# Shaping an antibody against a Paenibacillus carrier domain

An aspartate at the foot of a helix marked the binding site on this target, a carrier domain-containing protein from Paenibacillus. Beside it stood a serine, followed by a largely nonpolar helical face. The binder was an antibody Fv with a heavy chain (HC) and a light chain (LC).

Target sequence: MIERRDRRELEYKVVQIVQALLGTKEVSMETCLLGQHGILDSVTAVALVVQLEQAFEISFGDEDLTLDNLSSAGTIVAFLEKRMDDKDH

Starting design: VH: QVQLVQSGAEVKKPGSSVKVSCKASGYTSTKYILHWVRQAPGQGLEWIGVIFSVWKEIAYNQKFKGRATITADKSTSTAYMELSSLRSEDTAVYYCARHDVYPDIESLLNFVWGQGTLVTVSS VL: QIQLTQSPSSLSASVGDRVTITCSASSSVPSMYWYQQKPGKAPKAWIYKTSNLDSGVPSRFSGSGSGTDYTLTISSLQPEDFATYYCQQINNPPFTFGGGTKVEIK

Structure prediction before any mutation:
């Protein structure tokens, strides 16, 4: 049961995953990851999804894989918080 | 490591269709990106389309949209590319190429090509 | 659609020469992928995400670049490097290739 995850813990973990994939610490909660100005290519974007699924024990469906959810570390954290609330219920 | 084995060479008449298969074997992932690429004799590589397993998305080069159909059968780990209304300029070696993505960062960079399938379109 | 222009289309060089192949994109891309193809063979992954050598690629190969301009460099050309090299962008479909650079040993 993932009852109480500190938002700061989620932010830290998501940023670390992105930093590892890119090989850089120049990643913030607002860094654009996907989209026209995104810094991930399609291979790295798939790897991000895989690592998020593993790290947070979730499964992404087609409806989850959107720019609204994946455009930055911030939007990923927001999505993860919502998913983990739903999983507990 | 994944291995890709493609169906054998085909000789086709103009106006007909061809369906090339690409079977993945060995250690495979359900998280992958699979491309179809062709190469006409003496020419460069031309991208046809892609399946993203993660996104359930199929995207095509506009040049082939309406003629190319990419499908996959997960039960047999086999992808297919069908090209209809064949013309002589469709004579080429057709390749599948695949990235298998794993949680281990080391594995995400394993990109493998099939051996190629020669399709000859002649009257 | 992002167009990739490789230069030169072919070159001939001596063993030991430094060889540089360029790939210019019509708009900015975050990375570039490179493939080696020998006659009659399928392409092989060579350099991924701009600068990372695929397994088994000799250290005389390197990749660099950003934005619209990318390069593959061979620091000391060897006879086994005779091949055609292609760049590819995998940012947005269509995932276009460059036209290729054929490297011939004198």
């Amino acid at each position: 049961m993932i009852e109480r995850r500190d938002r700061r813990e989620l932010e830290y973990k998501v940023v670390q995953i992105v930093q590892a994939l890119l090989g850089t610490k120049e990643v913030s909660m607002e860094t654009c990851l996907l989209g026209q100005h995104g810094i991930l290519d399609s291979v790295t974007a798939v790897a991000l999804v895989v690592q998020l699924e593993q790290a947070f024990e979730i499964s992404f469906g087609d409806e989850d894989l959107t720019l609204d959810n994946l455009s930055s570390a911030g939007t990923i954290v927001a999505f993860l918080e919502k998913r983990m609330d739903d999983k507990d219920h | 490591q994944v291995q890709l084995v493609q169906s054998g060479a085909e000789v086709k008449k103009p106006g007909s269709s061809v369906k090339v298969s690409c079977k993945a074997s060995g250690y495979t992932s359900t998280k992958y990106i699979l491309h179809w690429v062709r190469q006409a004799p003496g020419q460069g590589l031309e991208w046809i389309g892609v399946i993203f397993s993660v996104w359930k998305e199929i995207a095509y080069n506009q040049k082939f949209k309406g003629r190319a159909t990419i499908t996959a059968d997960k039960s047999t780990s086999t992808a297919y590319m069908e090209l209809s209304s064949l013309r002589s300029e469709d004579t080429a070696v057709y390749y599948c190429a695949r990235h298998d993505v794993y949680p281990d960062i080391e594995s995400l960079l394993n990109f493998v090509w099939g051996q190629g399938t020669l399709v000859t379109v002649s009257s | 659609q992002i167009q990739l222009t490789q230069s030169p289309s072919s070159l001939s060089a001596s063993v030991g020469d430094r060889v540089t192949i360029t790939c210019s994109a019509s708009s900015s891309v975050p990375s570039m992928y490179w493939y080696q193809q020998k006659p009659g063979k399928a392409p092989k992954a060579w350099i991924y995400k701009t600068s990372n050598l695929d397994s088994g690629v000799p250290s005389r190969f390197s990749g660099s670049g950003s934005g619209t301009d990318y390069t593959l460099t061979i620091s000391s050309l060897q006879p086994e490097d005779f091949a055609t090299y292609y760049c590819q962008q995998i940012n947005n479909p269509p995932f276009t290739f460059g036209g290729g650079t054929k490297v011939e040993i004198k």

All structures and binding effects were predicted by a model, and experiments might show otherwise. Residues were numbered sequentially along each chain. Each mutant was built from, and compared with, the best design so far.

## CDR-H2 and the light-chain loops

The first mutant, HC F52→T/LC N91→R, altered two neighbours of target S42: the phenylalanine lay against it, and the asparagine hydrogen-bonded to it through its backbone. Predicted affinity fell. No reliable pose emerged, and the effects of the two replacements could not be separated.

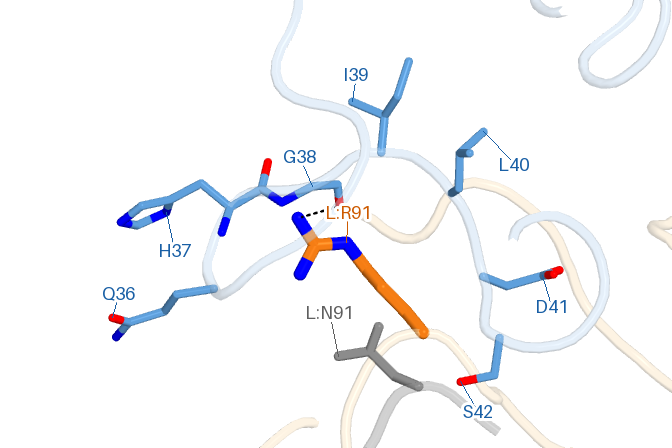
LC N91→R is shown near target G38, D41 and S42, with the old side chain gray, the new one orange and the target residues blue. In every panel, a dashed line is a polar contact in that particular model; only those that persist from model to model count as bonds in the text.

HC K56→S/LC N91→R paired the same LC replacement with a change to a lysine resting on target D62. The pair was predicted to be tolerated. The serine still met D62, while the arginine kept the backbone bond to target S42 and added hydrogen bonds to the backbone of target Q36 and G38. This made HC F52→T the likelier cause of the preceding loss.

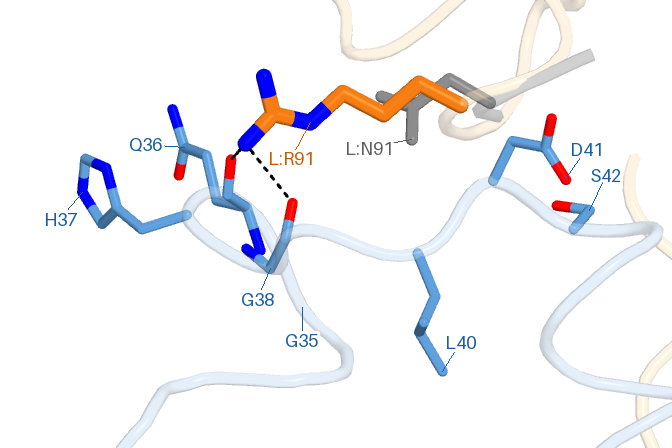
LC N91→R appears beside target Q36, G38 and S42.

In HC V54→L/HC W55→R/LC K49→Q, the original valine touched target V46 and V49, the tryptophan touched target V46 and L65, and the lysine hydrogen-bonded to the backbone of target L21. Predicted affinity held steady. The leucine added L65 to the valine's contacts, the arginine retained only L65, and the glutamine bonded to target T44 instead. The larger leucine may have offset the missing ring.

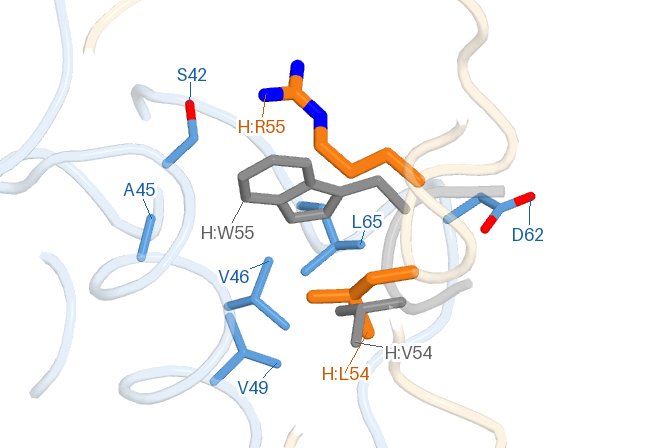
HC V54→L/HC W55→R is drawn with target V46, V49 and L65.

LC P30→F/LC Y33→V changed a CDR-L1 proline lying against target I39 and D41, and a tyrosine that both touched and hydrogen-bonded to D41. This mutant was predicted to bind more weakly and could not be placed with confidence. Valine has no hydroxyl to offer a carboxylate, a plausible cause, though the bulky phenylalanine may have contributed.

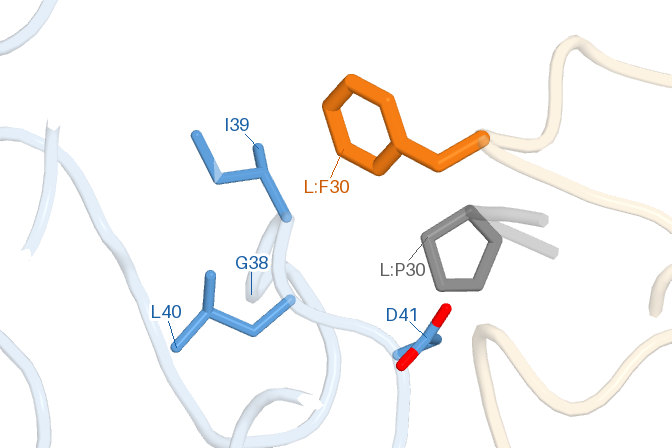
LC P30→F is shown next to target I39 and D41.

## The start of the target helix and its flanks

HC H99→Y exchanged a CDR-H3 histidine in contact with target V43. Predicted binding was essentially unchanged. The tyrosine covered the same valine, suggesting that either ring could serve, although LC N91 lost its backbone bond to target S42.

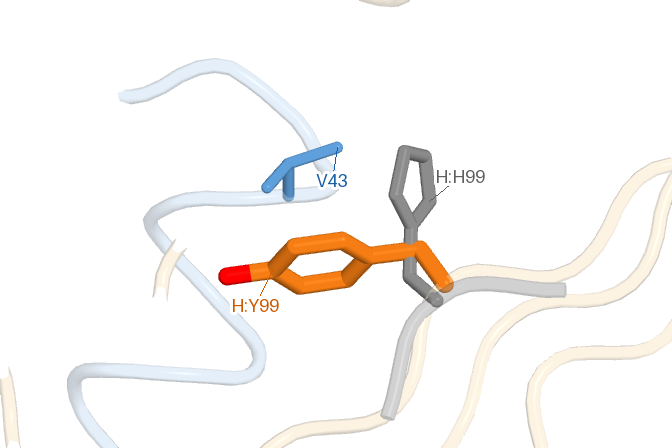
HC H99→Y appears with target V43.

HC W55→H/HC K56→Y/LC S31→N replaced the tryptophan on target V46 and L65, the lysine on target D62, and a serine hydrogen-bonded to target D41. The combination was predicted to be damaging. Without a dependable pose, the cause stayed open, but a smaller, more polar histidine might cover the nonpolar patch poorly.

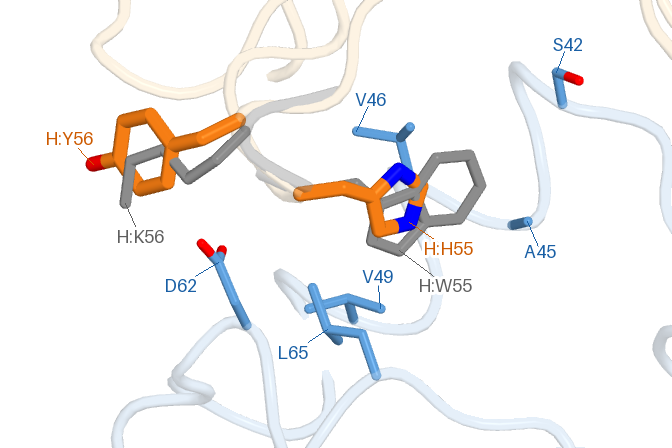
HC W55→H/HC K56→Y is shown among target V46, D62 and L65.

In HC F52→V/LC I90→R, the original phenylalanine contacted target S42, while the isoleucine bonded to S42 through its backbone and leaned on target V43. A predicted loss followed, with no well-defined complex. Removing the ring or bringing a charge close to V43 could each have been responsible.

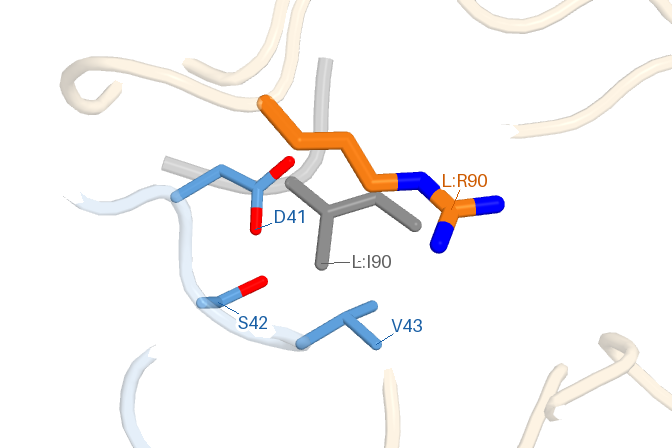
LC I90→R is drawn beside target D41, S42 and V43.

HC K56→R kept the positive charge of the lysine resting on target D62. Predicted affinity scarcely moved. The arginine made no lasting contact with the target, which, together with the earlier serine, suggested that this position contributed little.

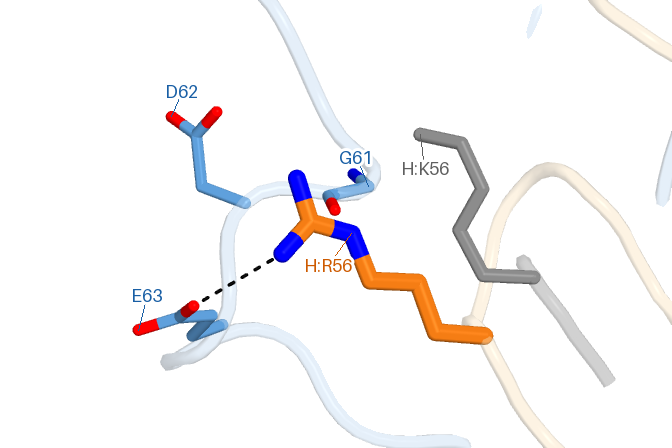
HC K56→R appears near target G61, D62 and E63.

HC Y102→T shortened a CDR-H3 residue that only grazed target V50. Predicted affinity fell, and the pose became uncertain. So marginal a contact did not explain the result; perhaps the tyrosine supported the shape of the loop.

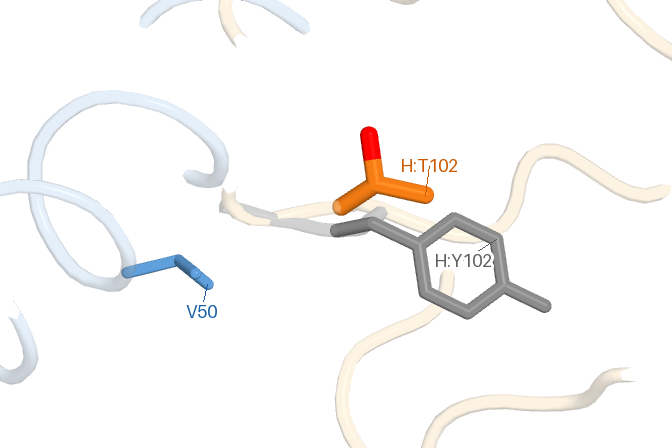
HC Y102→T is shown with target V50.

HC F52→H/LC Y33→P replaced the ring against target S42 and the tyrosine bonded to target D41. Weaker binding was predicted, with no reliable pose. Proline cannot supply that hydrogen bond and may distort the backbone. Every mutant altering either position had so far given a predicted loss, although neither had been changed alone.

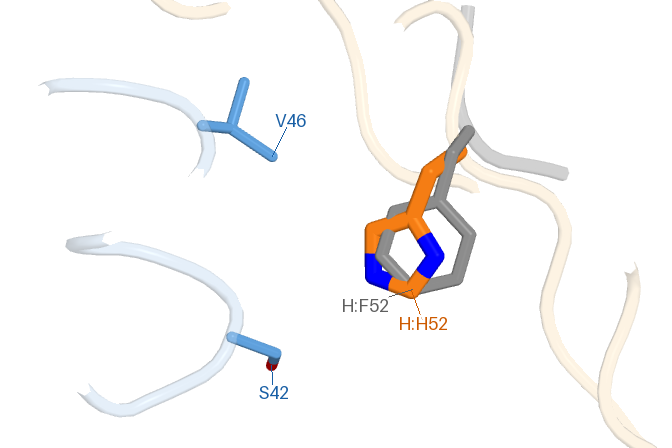
HC F52→H is drawn near target S42 and V46.

LC P30→D put an acid in place of the proline against target I39 and D41. It was predicted to be tolerated. The aspartate kept the I39 contact but sat near the like charge of D41. Meanwhile LC N92 gained a hydrogen bond to the backbone of target Q36 and LC N91 lost its bond to target S42, so the effects may have balanced.

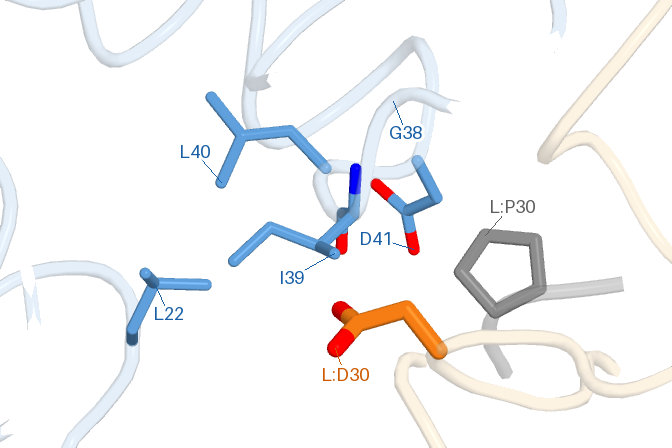
LC P30→D appears alongside target I39 and D41.

HC W55→T changed only the tryptophan spanning target V46 and L65. The replacement was predicted to be damaging, and no trustworthy pose was obtained. Since arginine had been tolerated here in one combination and histidine had accompanied a loss in another, the position probably needed a side chain long enough to reach L65.

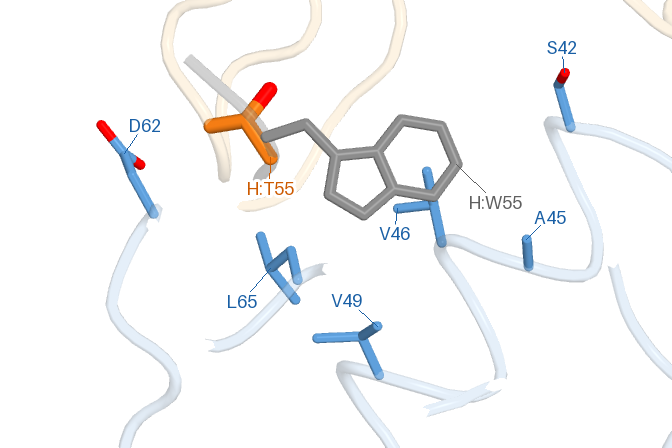
HC W55→T is shown facing target V46, V49 and L65.

## CDR-H3 and the helical face

In HC K31→R/HC L108→N, the original CDR-H1 lysine touched target V50 and formed a salt bridge with target E53, while the leucine brushed target L21, V43 and A47. Predicted affinity stayed level, leaving the starting sequence as the best design so far. The arginine preserved the lysine's interactions, probably through its similar charge and reach, and the asparagine made no persistent contact.

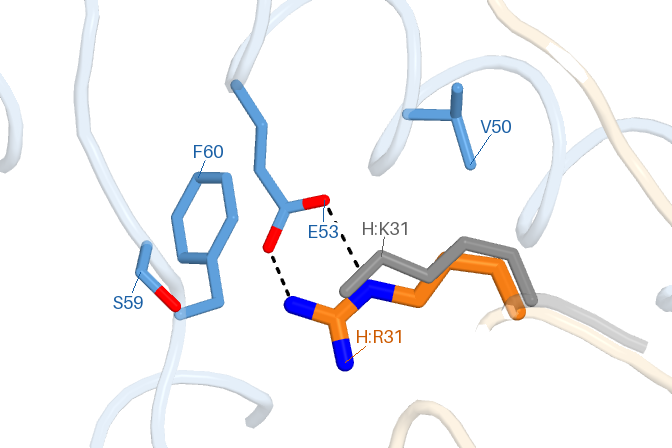
HC K31→R is drawn with target V50 and E53.

HC L108→Y placed an aromatic ring at that same lightly engaged leucine. Predicted affinity rose, and this mutant became the best design so far. The tyrosine had no stable target contact itself, but HC W55 now reached target L67 and L70. The benefit may therefore have been indirect, through a shift in how the antibody sat.

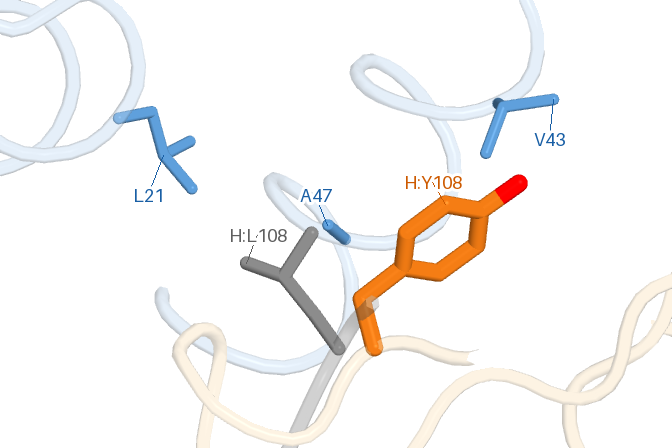
HC L108→Y appears near target L21, V43 and A47.

On that background, HC H99→I/HC L109→Y/LC I90→Q changed the histidine on target V43, a leucine without lasting target contact, and the isoleucine whose backbone bonded to that of target S42. The mutant was predicted to bind more tightly, and all three replacements were carried forward. Each new side chain met V43, and the backbone bond survived. HC W55 traded target L67 and L70 for target A45. Fuller enclosure of the nonpolar V43 was a likely reason, though no single replacement could be credited.

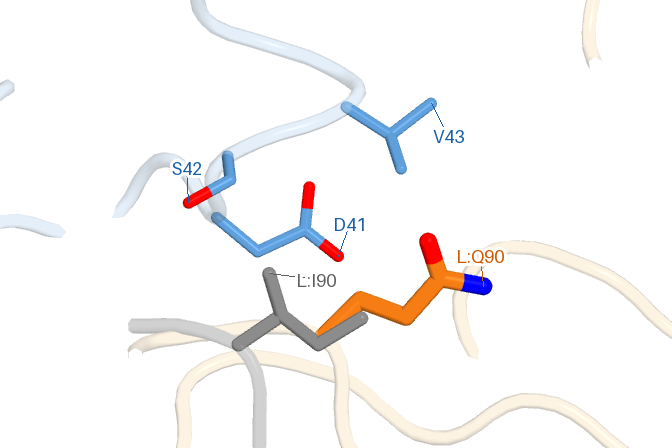
LC I90→Q is shown beside target D41, S42 and V43.

HC I105→L/HC Y108→L altered an isoleucine that skimmed target Q51 and the tyrosine, which by now rested on target A47. The pair was predicted to be advantageous and became the best design so far. HC L105 settled against target A20 and Q51, and the restored HC L108 against target L21. The preferred residue at HC 108 thus seemed to depend on its neighbours, although HC L105 might have supplied the whole gain.

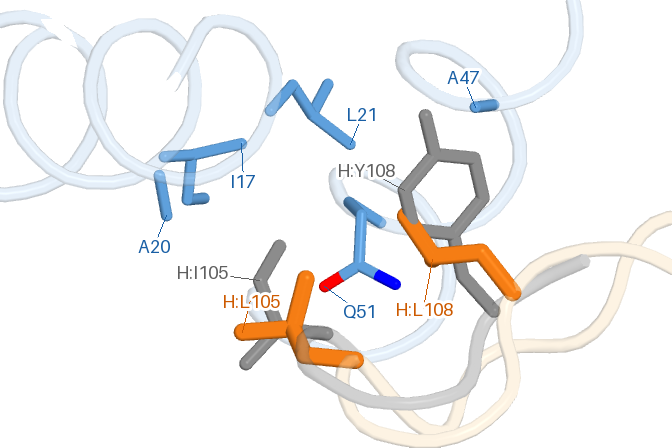
HC I105→L/HC Y108→L is drawn among target A20, L21, A47 and Q51.

## The rim and centre of the interface

In HC V54→L/HC P103→W/LC Y33→R, the original valine lightly touched target V46, D62 and L65. The proline lay on target V50 and Q54 with a backbone bond to target Q51, and the tyrosine bonded to target D41 while contacting it and target V43. Predicted affinity fell. The leucine engaged target V46, V49 and L65, but the tryptophan lost V50 while keeping Q51 and Q54. The arginine, despite its complementary charge, lost D41 and merely grazed V43. Packing by HC F52, HC Y109 and LC Q90 also thinned. Because HC V54→L had appeared in a tolerated mutant, the other two replacements were the likelier causes.

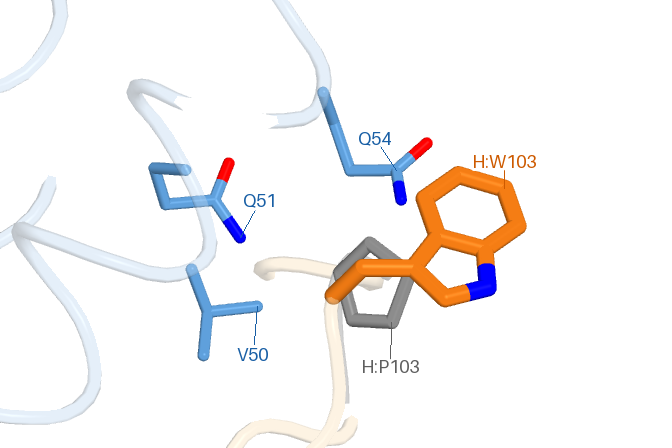
HC P103→W appears with target V50, Q51 and Q54.

HC I33→L/HC L108→V/HC Y109→F changed the isoleucine on target V43 and V46, the leucine on target L21, and the tyrosine on target V43 and A47. The result was a predicted loss. HC L33 and HC F109 kept the same partners, but the shorter HC V108 no longer reached L21. HC P103 and HC L105 also lost their hold on target Q51, and HC F52 left V46. Together, these conservative replacements may have unseated CDR-H3.

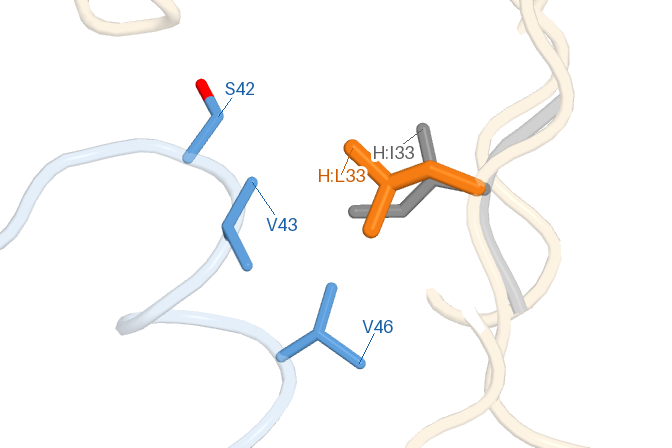
HC I33→L is shown near target S42, V43 and V46.

## The whole interface

The best design overall carried HC H99→I/HC I105→L/HC L109→Y/LC I90→Q, with HC 108 back at its original leucine. Its interface was modelled with confidence, and its predicted gain over the start was large.

Final design: VH: QVQLVQSGAEVKKPGSSVKVSCKASGYTSTKYILHWVRQAPGQGLEWIGVIFSVWKEIAYNQKFKGRATITADKSTSTAYMELSSLRSEDTAVYYCARIDVYPDLESLYNFVWGQGTLVTVSS VL: QIQLTQSPSSLSASVGDRVTITCSASSSVPSMYWYQQKPGKAPKAWIYKTSNLDSGVPSRFSGSGSGTDYTLTISSLQPEDFATYYCQQQNNPPFTFGGGTKVEIK

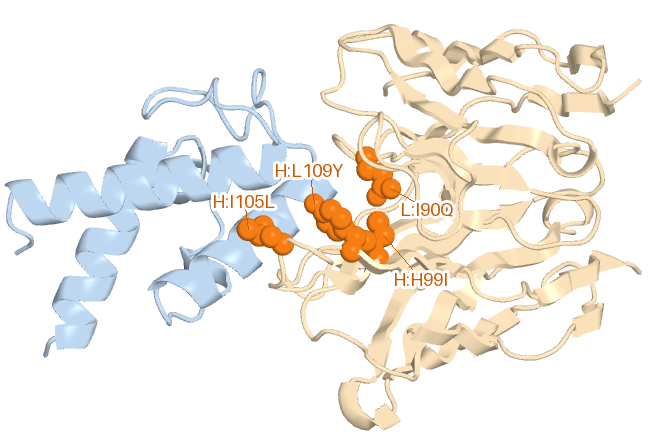
The final complex is shown with the target pale blue, the binder pale orange and the side chains that differ from the start as orange spheres.

The predictions favored close, uncharged packing around target V43, supplied by HC I33, HC I99, HC Y109, LC Y33 and LC Q90. Further along the helices, they favored aliphatic side chains with enough reach: HC V101 and HC P103 on target V50, HC L105 on target A20 and Q51, and HC L108 on target L21. On the other flank, the rings of HC F52 and HC W55 covered target S42, V46 and L65.

At the polar positions, the favored arrangement offered the hydroxyls of LC S31 and LC Y33 to target D41, the backbone of LC Q90 and LC N91 to target S42, and a positive residue at HC 31 to target E53. HC 56, LC 30 and LC 91 allowed some variation. The predictions argued most directly against shrinking HC W55 or HC Y102 to threonine and, on the weaker evidence of combined replacements, against disturbing HC F52 or LC Y33 or placing arginine at LC 90.